# Antibody Fv variants against Marchantia polymorpha ribosomal protein uL6m

Target, large ribosomal subunit protein uL6m: MEAKFFCFLEIIGVGYKASTNAQGSILYLKLGFSHEIRLQVTPSVRVFCLKPNLICCTGMDHQKVTQFAAIVKSCKPPEVYKGKGIQYRNEIIHKKQGKKK

Starting antibody Fv: VH: EVQLVQSGAEVKKPGSSVKVSCKASGNTFTIYFISWVRQAPGQGLEWMGEILPILGLTYYAQKFQGRVTITADESTSTAYMELSSLRSEDTAVYYCARDSQGDSWTLDYWGQGTLVTVSS VL: NFMLTQPHSVSESPGKTVTISCTRSSGSIEDDDVQWYQQRPGSAPTTVIYRNNQRPSGVPDRFSGSIDSSSNSASLTISGLKTEDEADYYCQSYDNNVNVTVFGGGTKLTVL

Modelled complex:
């Protein structure tokens, strides 16, 4: 019923993976560095790791969702040749734009 | 409470197709992977593939690539598995199961199973 | 890509302890979490262990799971065996590199 924004990120690379804590407040990224990257999830954004290599960012505020997704992607932008890294899979918008009265 | 309710048993001839449905009730449908797993009589569990309904994103076991098609209808909260070019060795109970997200890749909820019998 | 190999059957007496193994054919058992399912005759499987060693709510603490890197295997251990534990048991992992779910061949547990 309510409009929600969904942004999906795919992690490409052997051994690269993501997870969250039980509250969904911290996103953990294993991206081949010597340590795990930890990201505090932005208030108003919800993050789900649907698979270890597939992250969903969602919320009611398009700008907040896309901002957080960009932060996640920036942790390991795709390589030019092999595409290893984090990339957008697609973006889905469920808006109530036609219900204005 | 999550329930997965599957369509009834079917008897099919070799060379035909079968389409099994899996209707989810209770919780949201669109953001959970739905897997299809089969079990031939006296045999083990065999994963066939899965769909994430919100994206229409499918993954298939290589053994079934080209014969299996998994789809979903968000408006009815129903996933479908269609297996074509049926053979006698496709006789099995076909299960749908819901994958979890976040910190497990566990099939949390299972349908009751659908017996498909392929006989000449 | 990898396979999970289980013994075809195991048996043990009520009150005793049994261990069911699940050996990974390639890559490390540490790379992908192992789940365990129980299936009684005529029923759909149910989860008894996830993420190697976690029990879902409602699963008795006599069920435990572990992994061993040296043998490249996972184990399901059931202590204090009860006749109701007689079932088929499957291990499972998700291969993140090719996006497929892998089941072990299954183990029939007989409680004598």
């Amino acid at each position: 019923m309510e409009a929600k924004f969904f942004c999906f990120l795919e992690i490409i690379g052997v051994g690269y993976k993501a997870s969250t804590n039980a509250q969904g407040s911290i996103l953990y990224l294993k991206l081949g560095f010597s340590h795990e990257i930890r990201l505090q999830v932005t208030p108003s954004v919800r993050v789900f790791c649907l698979k270890p290599n597939l992250i969903c960012c969602t919320g009611m505020d398009h700008q907040k969702v896309t901002q957080f997704a960009a932060i996640v992607k920036s942790c390991k932008p795709p390589e030019v040749y092999k595409g290893k890294g984090i990339q957008y899979r697609n973006e889905i918008i469920h808006k109530k734009q036609g219900k204005k009265k | 409470e999550v329930q997965l309710v599957q369509s009834g048993a079917e008897v099919k001839k070799p060379g035909s197709s079968v389409k099994v449905s899996c209707k989810a009730s209770g919780n949201t449908f669109t953001i959970y992977f739905i897997s299809w797993v089969r079990q031939a009589p006296g045999q083990g569990l065999e994963w066939m593939g899965e769909i994430l309904p919100i994206l229409g994103l499918t993954y298939y076991a290589q053994k079934f690539q080209g014969r299996v098609t998994i789809t979903a209808d968000e408006s009815t909260s129903t996933a479908y598995m269609e297996l074509s070019s049926l053979r006698s060795e496709d006789t099995a109970v076909y299960y749908c199961a819901r994958d979890s997200q976040g910190d497990s890749w566990t099939l949390d909820y299972w349908g009751q199973g659908t017996l498909v019998t392929v006989s000449s | 890509n990898f396979m999970l190999t289980q013994p075809h059957s195991v048996s043990e007496s009520p009150g005793k302890t049994v261990t069911i193994s699940c050996t990974r054919s390639s890559g490390s058992i540490e790379d992908d979490d192992v789940q365990w399912y129980q299936q009684r005759p005529g029923s759909a499987p149910t989860t008894v262990i996830y993420r190697n060693n976690q029990r879902p709510s409602g699963v008795p603490d006599r069920f435990s799971g572990s992994i061993d890197s040296s043998s490249n295997s996972a184990s399901l251990t059931i202590s204090g065996l009860k006749t109701e534990d007689e079932a088929d048991y499957y291990c499972q992992s998700y291969d993140n590199n090719v996006n497929v779910t892998v089941f072990g061949g299954g183990t029939k547990l007989t409680v004598l």

Numbering is sequential along each chain. The target site is mostly strand, including Phe6, Phe8, Lys17 to Thr20, Phe48 to Lys51, Leu54, Arg89 and Asn90, together with loop residues such as Pro52 and Asn53. The heavy chain covers the hydrophobic strand residues and Lys51, while the light chain meets Lys17 and the stretch from Lys51 to Asn53.

Nothing here is measured: all structures and effects on binding are computed predictions. Each variant is made from, and compared with, the best design so far, called the incumbent.

(1) With heavy-chain Gln101Ser + Trp105Ser, the Fv is predicted to rank alongside the incumbent, which stays. In CDR-H3, Gln101 lies against target Phe48 and Leu50, and Trp105 against target Lys51 and Pro52. The small serines give up nearly all of this contact, and light-chain Asn96 loses a hydrogen bond to the target Tyr16 backbone. The contacts do not explain why these losses are tolerated.

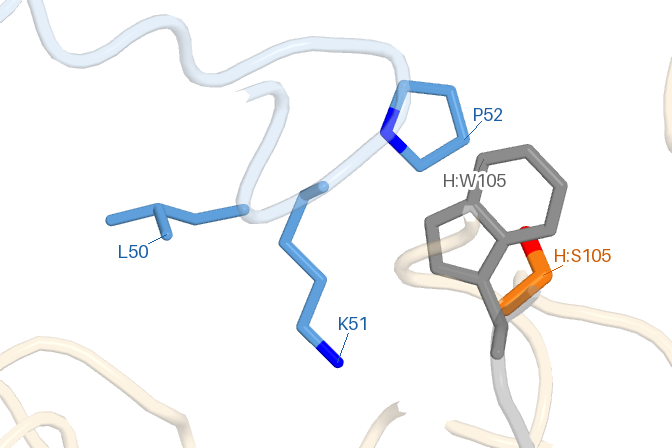
Heavy-chain Trp105Ser beside target Leu50, Lys51 and Pro52, with the old side chain gray, the new one orange and target residues blue. The close-ups each come from a single predicted structure, whose polar contacts are dashed; a bond that most other predictions lack is treated as absent in the text.

(2) Predicted affinity following heavy-chain Gln101Trp + light-chain Tyr94Gln is roughly maintained, and the incumbent stays. The tryptophan finds no stable partner, and the CDR-L3 glutamine only grazes target Lys51 and Pro52, where the tyrosine packs. Heavy-chain Asp99 loses its salt bridge to target Lys51 and light-chain Asn96 loses some contact, while heavy-chain Thr30 reaches target His94. None of the lost interactions appears essential in this setting.

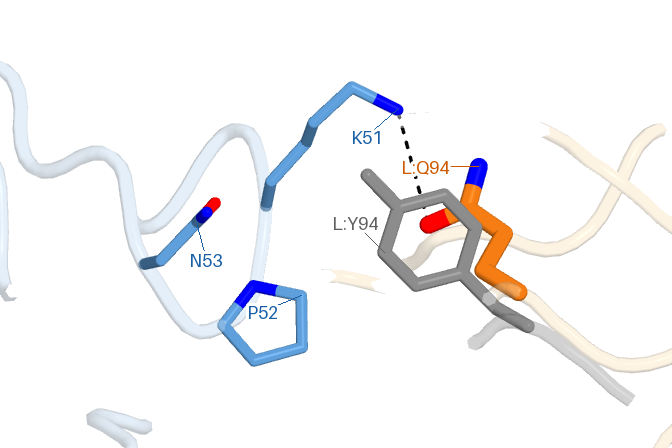
Light-chain Tyr94Gln with target Lys51, Pro52 and Asn53.

(3) The heavy-chain Phe33Met + Ser100Gly variant's modelled affinity probably sinks below the incumbent's. In CDR-H1, Phe33 spans target Leu50, Lys51 and Leu54, whereas methionine reaches only the lysine. Glycine gives up a marginal contact with target Leu50, and the heavy-chain Asp99 salt bridge again disappears. Lost aromatic packing on the leucines is a plausible cause, although a more flexible CDR-H3 could also contribute.

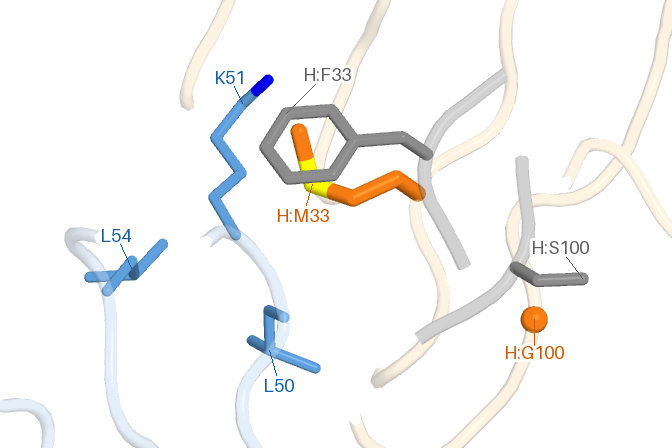
Heavy-chain Phe33Met + Ser100Gly with target Leu50, Lys51 and Leu54.

(4) With heavy-chain Glu50Arg + light-chain Tyr94Ile, the Fv is predicted to rank far below the incumbent. Glu50, in CDR-H2, forms a salt bridge with target Lys51, and the tyrosine rests on the same lysine and on target Pro52. The variant cannot be placed reliably on the target, so its contacts are unknown. Arginine would presumably repel the lysine, but that effect cannot be separated from removal of the ring.

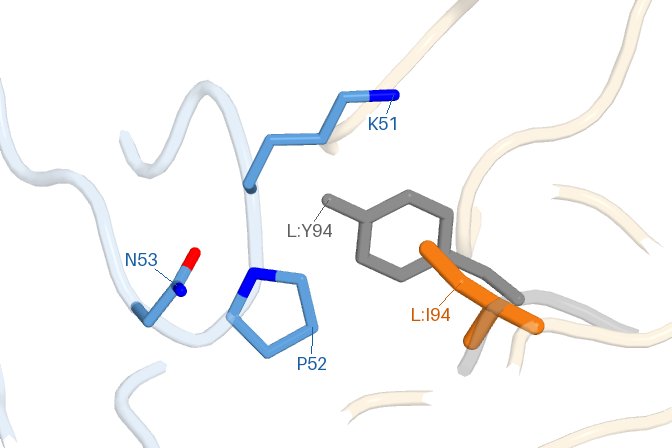
Light-chain Tyr94Ile laid onto the earlier design's pose, with target Lys51, Pro52 and Asn53.

(5) Predicted affinity following heavy-chain Thr30Glu + light-chain Asn97Asp increases, and this variant becomes the incumbent. Thr30, in CDR-H1, has no lasting target contact, whereas the longer glutamate lies against target His94 and hydrogen-bonds to it. In CDR-L3, Asp97 only brushes target Val14 and Gly15, much as the asparagine does. The histidine contact is the more visible explanation, though neither change is tested alone.

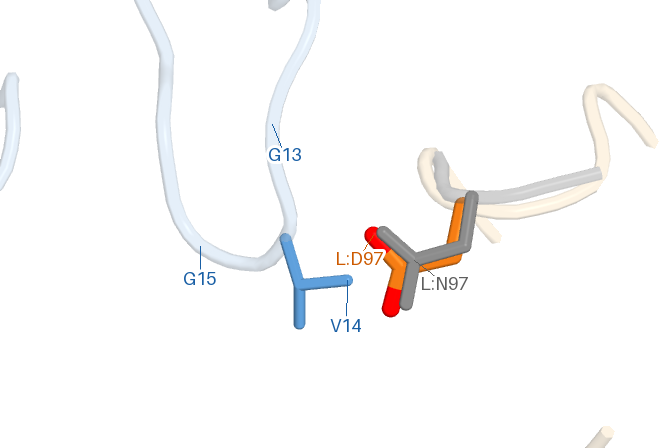
Light-chain Asn97Asp with target Gly13, Val14 and Gly15.

(6) The heavy-chain Leu57His variant's computed affinity probably falls below the incumbent's. This CDR-H2 leucine packs against target Arg89, and histidine keeps that contact while adding a hydrogen bond to the arginine. The bond may not repay the cost of stripping water from a polar ring, and leucine may better suit the aliphatic part of the arginine side chain.

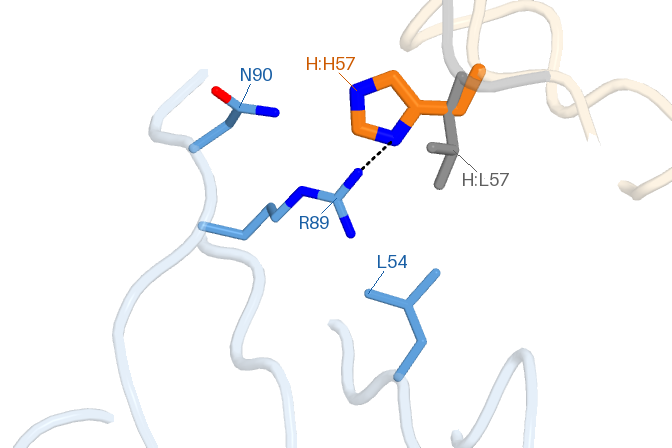
Heavy-chain Leu57His with target Leu54, Arg89 and Asn90.

(7) With heavy-chain Leu55Phe + light-chain Asp97Ser, the Fv is expected to rank far below the incumbent. In CDR-H2, phenylalanine meets the same target residues as leucine (Phe8, Asn90 and Ile92), while serine loses the aspartate's faint loop contacts. Heavy-chain Ile31 gains target Phe48, but heavy-chain Glu30 stops packing against target His94 and light-chain Asn99 loses its hydrogen bond to target Asn53. The bulkier ring may disturb the fit, though the contacts do not fully explain so large a drop.

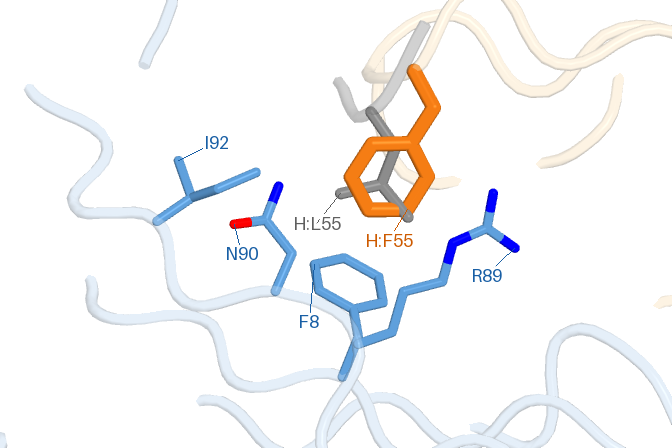
Heavy-chain Leu55Phe with target Phe8, Arg89, Asn90 and Ile92.

(8) Modelled affinity following light-chain Asn96Thr increases, and the change is carried forward. This CDR-L3 asparagine hydrogen-bonds through its side chain to target Asn53 and the target Tyr16 backbone. Threonine drops those bonds but keeps the packing against target Pro52 and Asn53 and a backbone hydrogen bond to the latter. Heavy-chain Gln101 also regains contact with target Phe48. A compact, beta-branched residue may fit this loop at a lower desolvation cost.

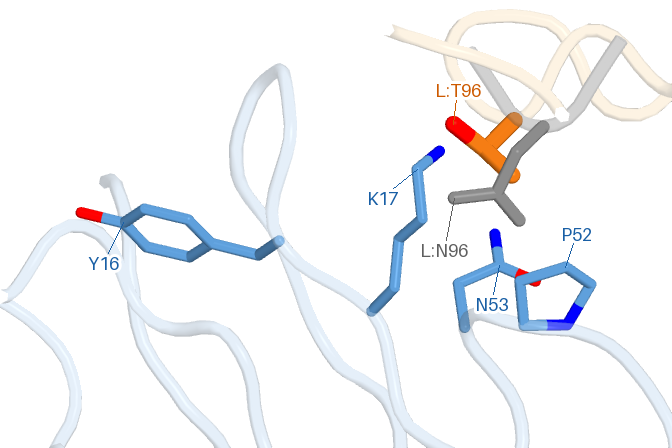
Light-chain Asn96Thr with target Tyr16, Lys17, Pro52 and Asn53.

(9) The heavy-chain Glu50Arg + light-chain Asn99His variant's predicted affinity sinks far below the incumbent's. The changes replace the salt-bridge partner of target Lys51 and a CDR-L3 hydrogen-bond partner of target Asn53, and no trustworthy binding geometry emerges. Variant 4 shares both Glu50Arg and this outcome, which points to the charge reversal without isolating it.

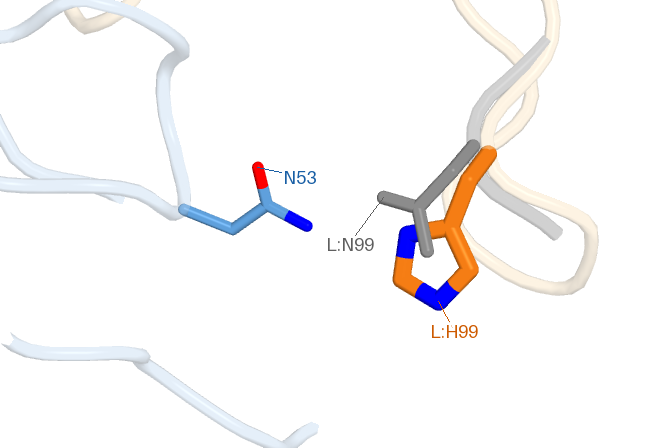
Light-chain Asn99His laid onto the earlier design's pose, with target Asn53.

(10) With heavy-chain Ile31Leu + Asp99Val, the Fv is predicted to rank above the incumbent and replaces it. In CDR-H1, residue 31 moves its contact from target Phe6 to Phe48. In CDR-H3, valine gives up the salt bridge and only skims target Lys51. Heavy-chain Gly102 gains a backbone-to-backbone hydrogen bond with target Thr20, while heavy-chain Glu30 and Ile54 lose packing against target His94 and Ile92, respectively. Better backbone pairing may outweigh these losses, particularly as heavy-chain Glu50 still balances the lysine's charge. Neither change can be credited alone.

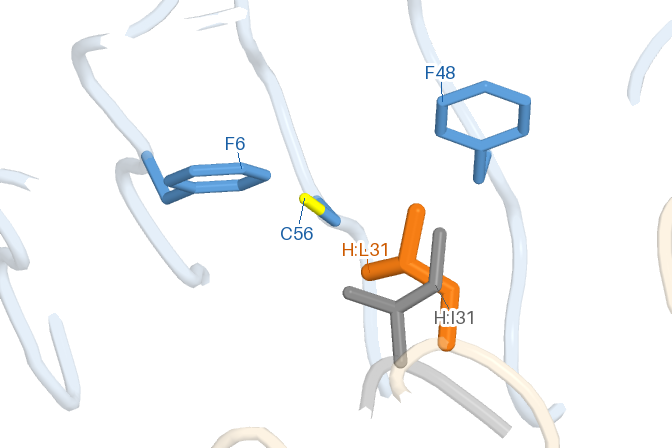
Heavy-chain Ile31Leu with target Phe6, Phe48 and Cys56.

(11) Computed affinity following heavy-chain Leu31Trp decreases relative to the incumbent. Tryptophan trades target Phe48 for Phe6, Phe8 and Cys56, and light-chain Tyr94 gains target Pro52. However, heavy-chain Leu52, Ile54 and Gln101 lose their respective contacts with target Leu50, Phe6 and Phe48. The large indole appears to win its place on the hydrophobic patch at its neighbours' expense.

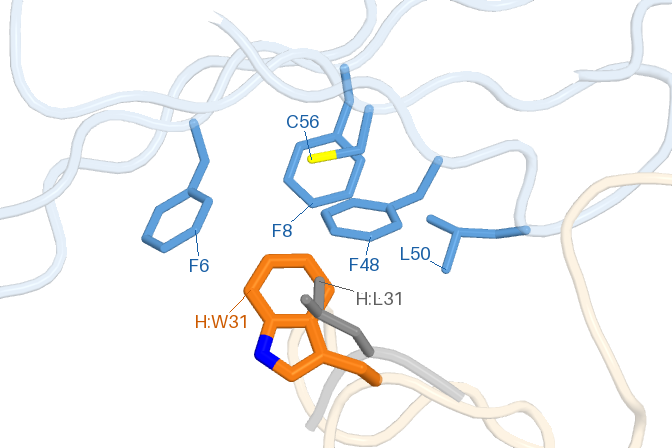
Heavy-chain Leu31Trp with target Phe6, Phe8, Phe48, Leu50 and Cys56.

(12) The heavy-chain Trp105Val + light-chain Thr96Ile variant's modelled affinity probably drops below the incumbent's. Here the tryptophan covers target Ser19, Lys51 and Pro52 and hydrogen-bonds to the target Cys49 backbone. Valine retains only the lysine, whereas isoleucine preserves the threonine's contacts. Light-chain Tyr94 gains a hydrogen bond to target Lys51, but heavy-chain Gly102 loses its bond to target Thr20. Since variant 1 tolerates serine, the indole may matter mainly once CDR-H3 makes this additional backbone pairing.

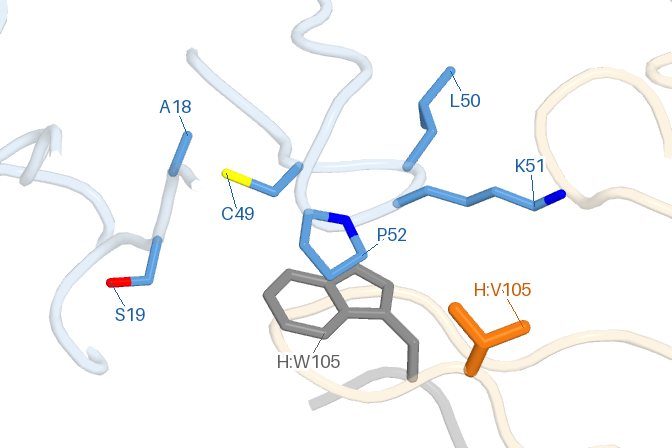
Heavy-chain Trp105Val with target Ser19, Cys49, Lys51 and Pro52.

(13) With heavy-chain Gln101Glu + Asp108Leu, the Fv is predicted to rank far below the incumbent. Glutamate loses the glutamine's packing against target Phe48 and Leu50, while residue 108, also in CDR-H3, has no consistent target contact in either form. The Fv shifts: heavy-chain Gly102 loses its backbone bonds to target Thr20 and Cys49, and heavy-chain Ser104 replaces Leu52 against target Leu50. A charge beside hydrophobic residues, an altered loop base, or both could be responsible.

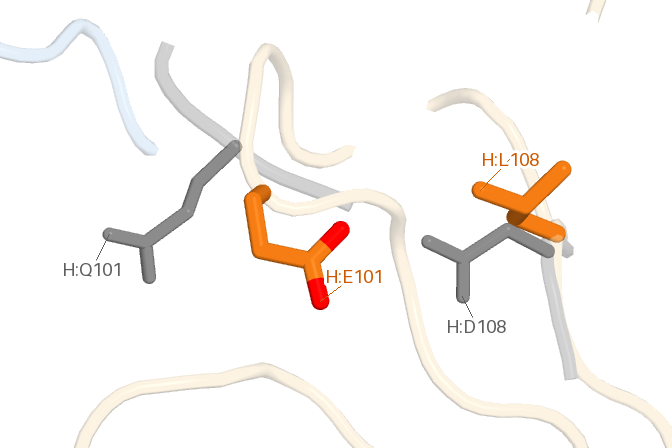
Heavy-chain Gln101Glu + Asp108Leu, with the old binder laid onto the new pose and no target residue near enough to draw.

(14) Expected affinity following heavy-chain Leu55Ile + light-chain Thr96Val is roughly maintained, and the incumbent stays. Isoleucine keeps target Phe8 and Asn90 and adds Ile92. Valine still sits against target Pro52 and Asn53 but lacks the backbone hydrogen bond, and light-chain Tyr94 picks up target Pro52. Both replacements preserve side-chain size, so their effects may be small or may cancel.

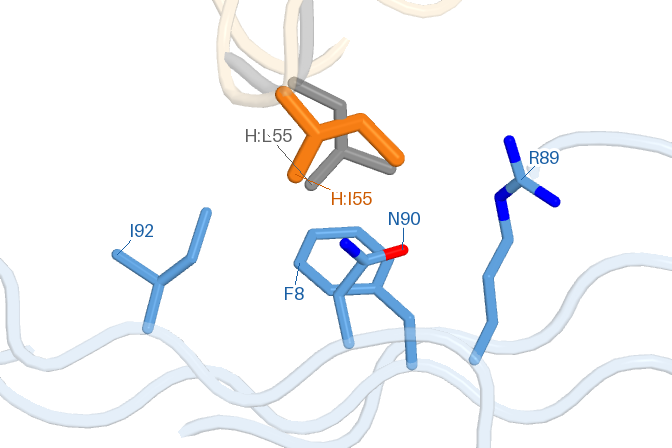
Heavy-chain Leu55Ile with target Phe8, Arg89, Asn90 and Ile92.

(15) The heavy-chain Phe33Glu + light-chain Thr96Glu variant's predicted affinity falls far below the incumbent's. The glutamates form salt bridges with target Lys51 and Lys17, respectively, and heavy-chain Trp105 and light-chain Tyr94 gain hydrogen bonds. In exchange, heavy-chain residue 33 leaves target Leu54, and light-chain residues 96 and 99 lose their hold on target Asn53. The new ion pairs probably cannot repay the lost packing and the cost of partly burying carboxylates.

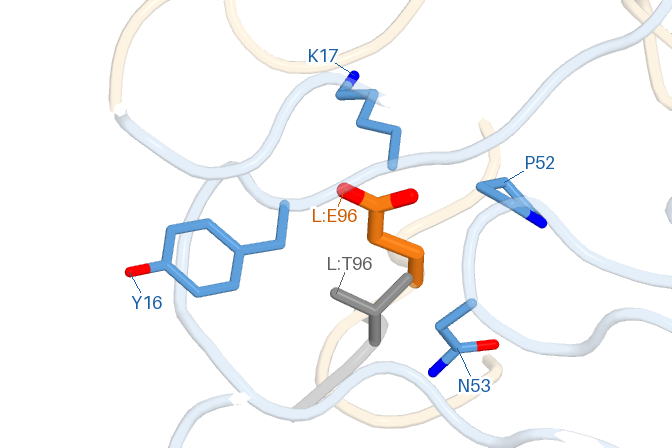
Light-chain Thr96Glu with target Tyr16, Lys17, Pro52 and Asn53.

The best design overall is variant 10, predicted to rank far above the start. It carries heavy-chain Thr30Glu + Ile31Leu + Asp99Val and light-chain Asn96Thr + Asn97Asp.

Final antibody Fv: VH: EVQLVQSGAEVKKPGSSVKVSCKASGNTFELYFISWVRQAPGQGLEWMGEILPILGLTYYAQKFQGRVTITADESTSTAYMELSSLRSEDTAVYYCARVSQGDSWTLDYWGQGTLVTVSS VL: NFMLTQPHSVSESPGKTVTISCTRSSGSIEDDDVQWYQQRPGSAPTTVIYRNNQRPSGVPDRFSGSIDSSSNSASLTISGLKTEDEADYYCQSYDTDVNVTVFGGGTKLTVL

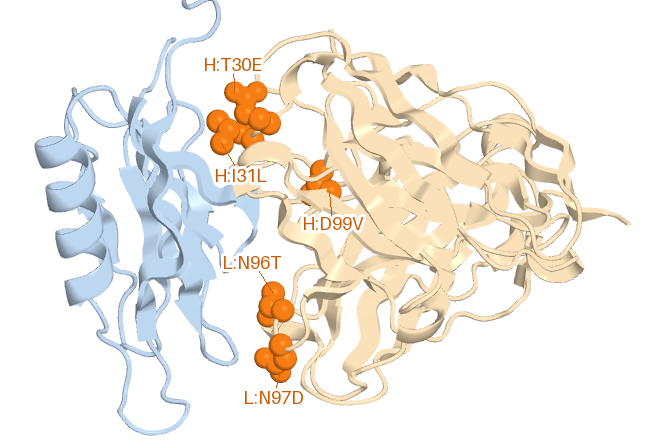
The whole final complex, with the target pale blue, the binder pale orange and side chains that differ from the start as orange spheres.

Against this target, the predictions favor hydrophobic cover of the strands and an acidic partner for target Lys51. Heavy-chain Glu50 supplies that charge, while the rings of heavy-chain Phe33 and Trp105 and light-chain Tyr94 surround the lysine. Medium aliphatic side chains at heavy-chain 31, 52, 54, 55 and 57 suit target Phe6, Phe8, Phe48, Leu50 and Arg89. The favored CDR-H3 is uncharged at 101, needs no acid at 99, and pairs its Gly102 backbone with target Thr20 and Cys49. At target Pro52 and Asn53, the preference is for a small beta-branched residue at light-chain 96 and a hydrogen-bonding asparagine at light-chain 99. Acids at heavy-chain 30 and light-chain 97 are favored as a pair.

The predictions disfavor tryptophan at heavy-chain 31 and histidine at heavy-chain 57. From paired changes, and so less certainly, they also disfavor arginine at heavy-chain 50, phenylalanine at heavy-chain 55, loss of the ring at heavy-chain 33, and disruption of the CDR-H3 backbone pairing. An added hydrogen bond or salt bridge does not by itself signal stronger predicted binding.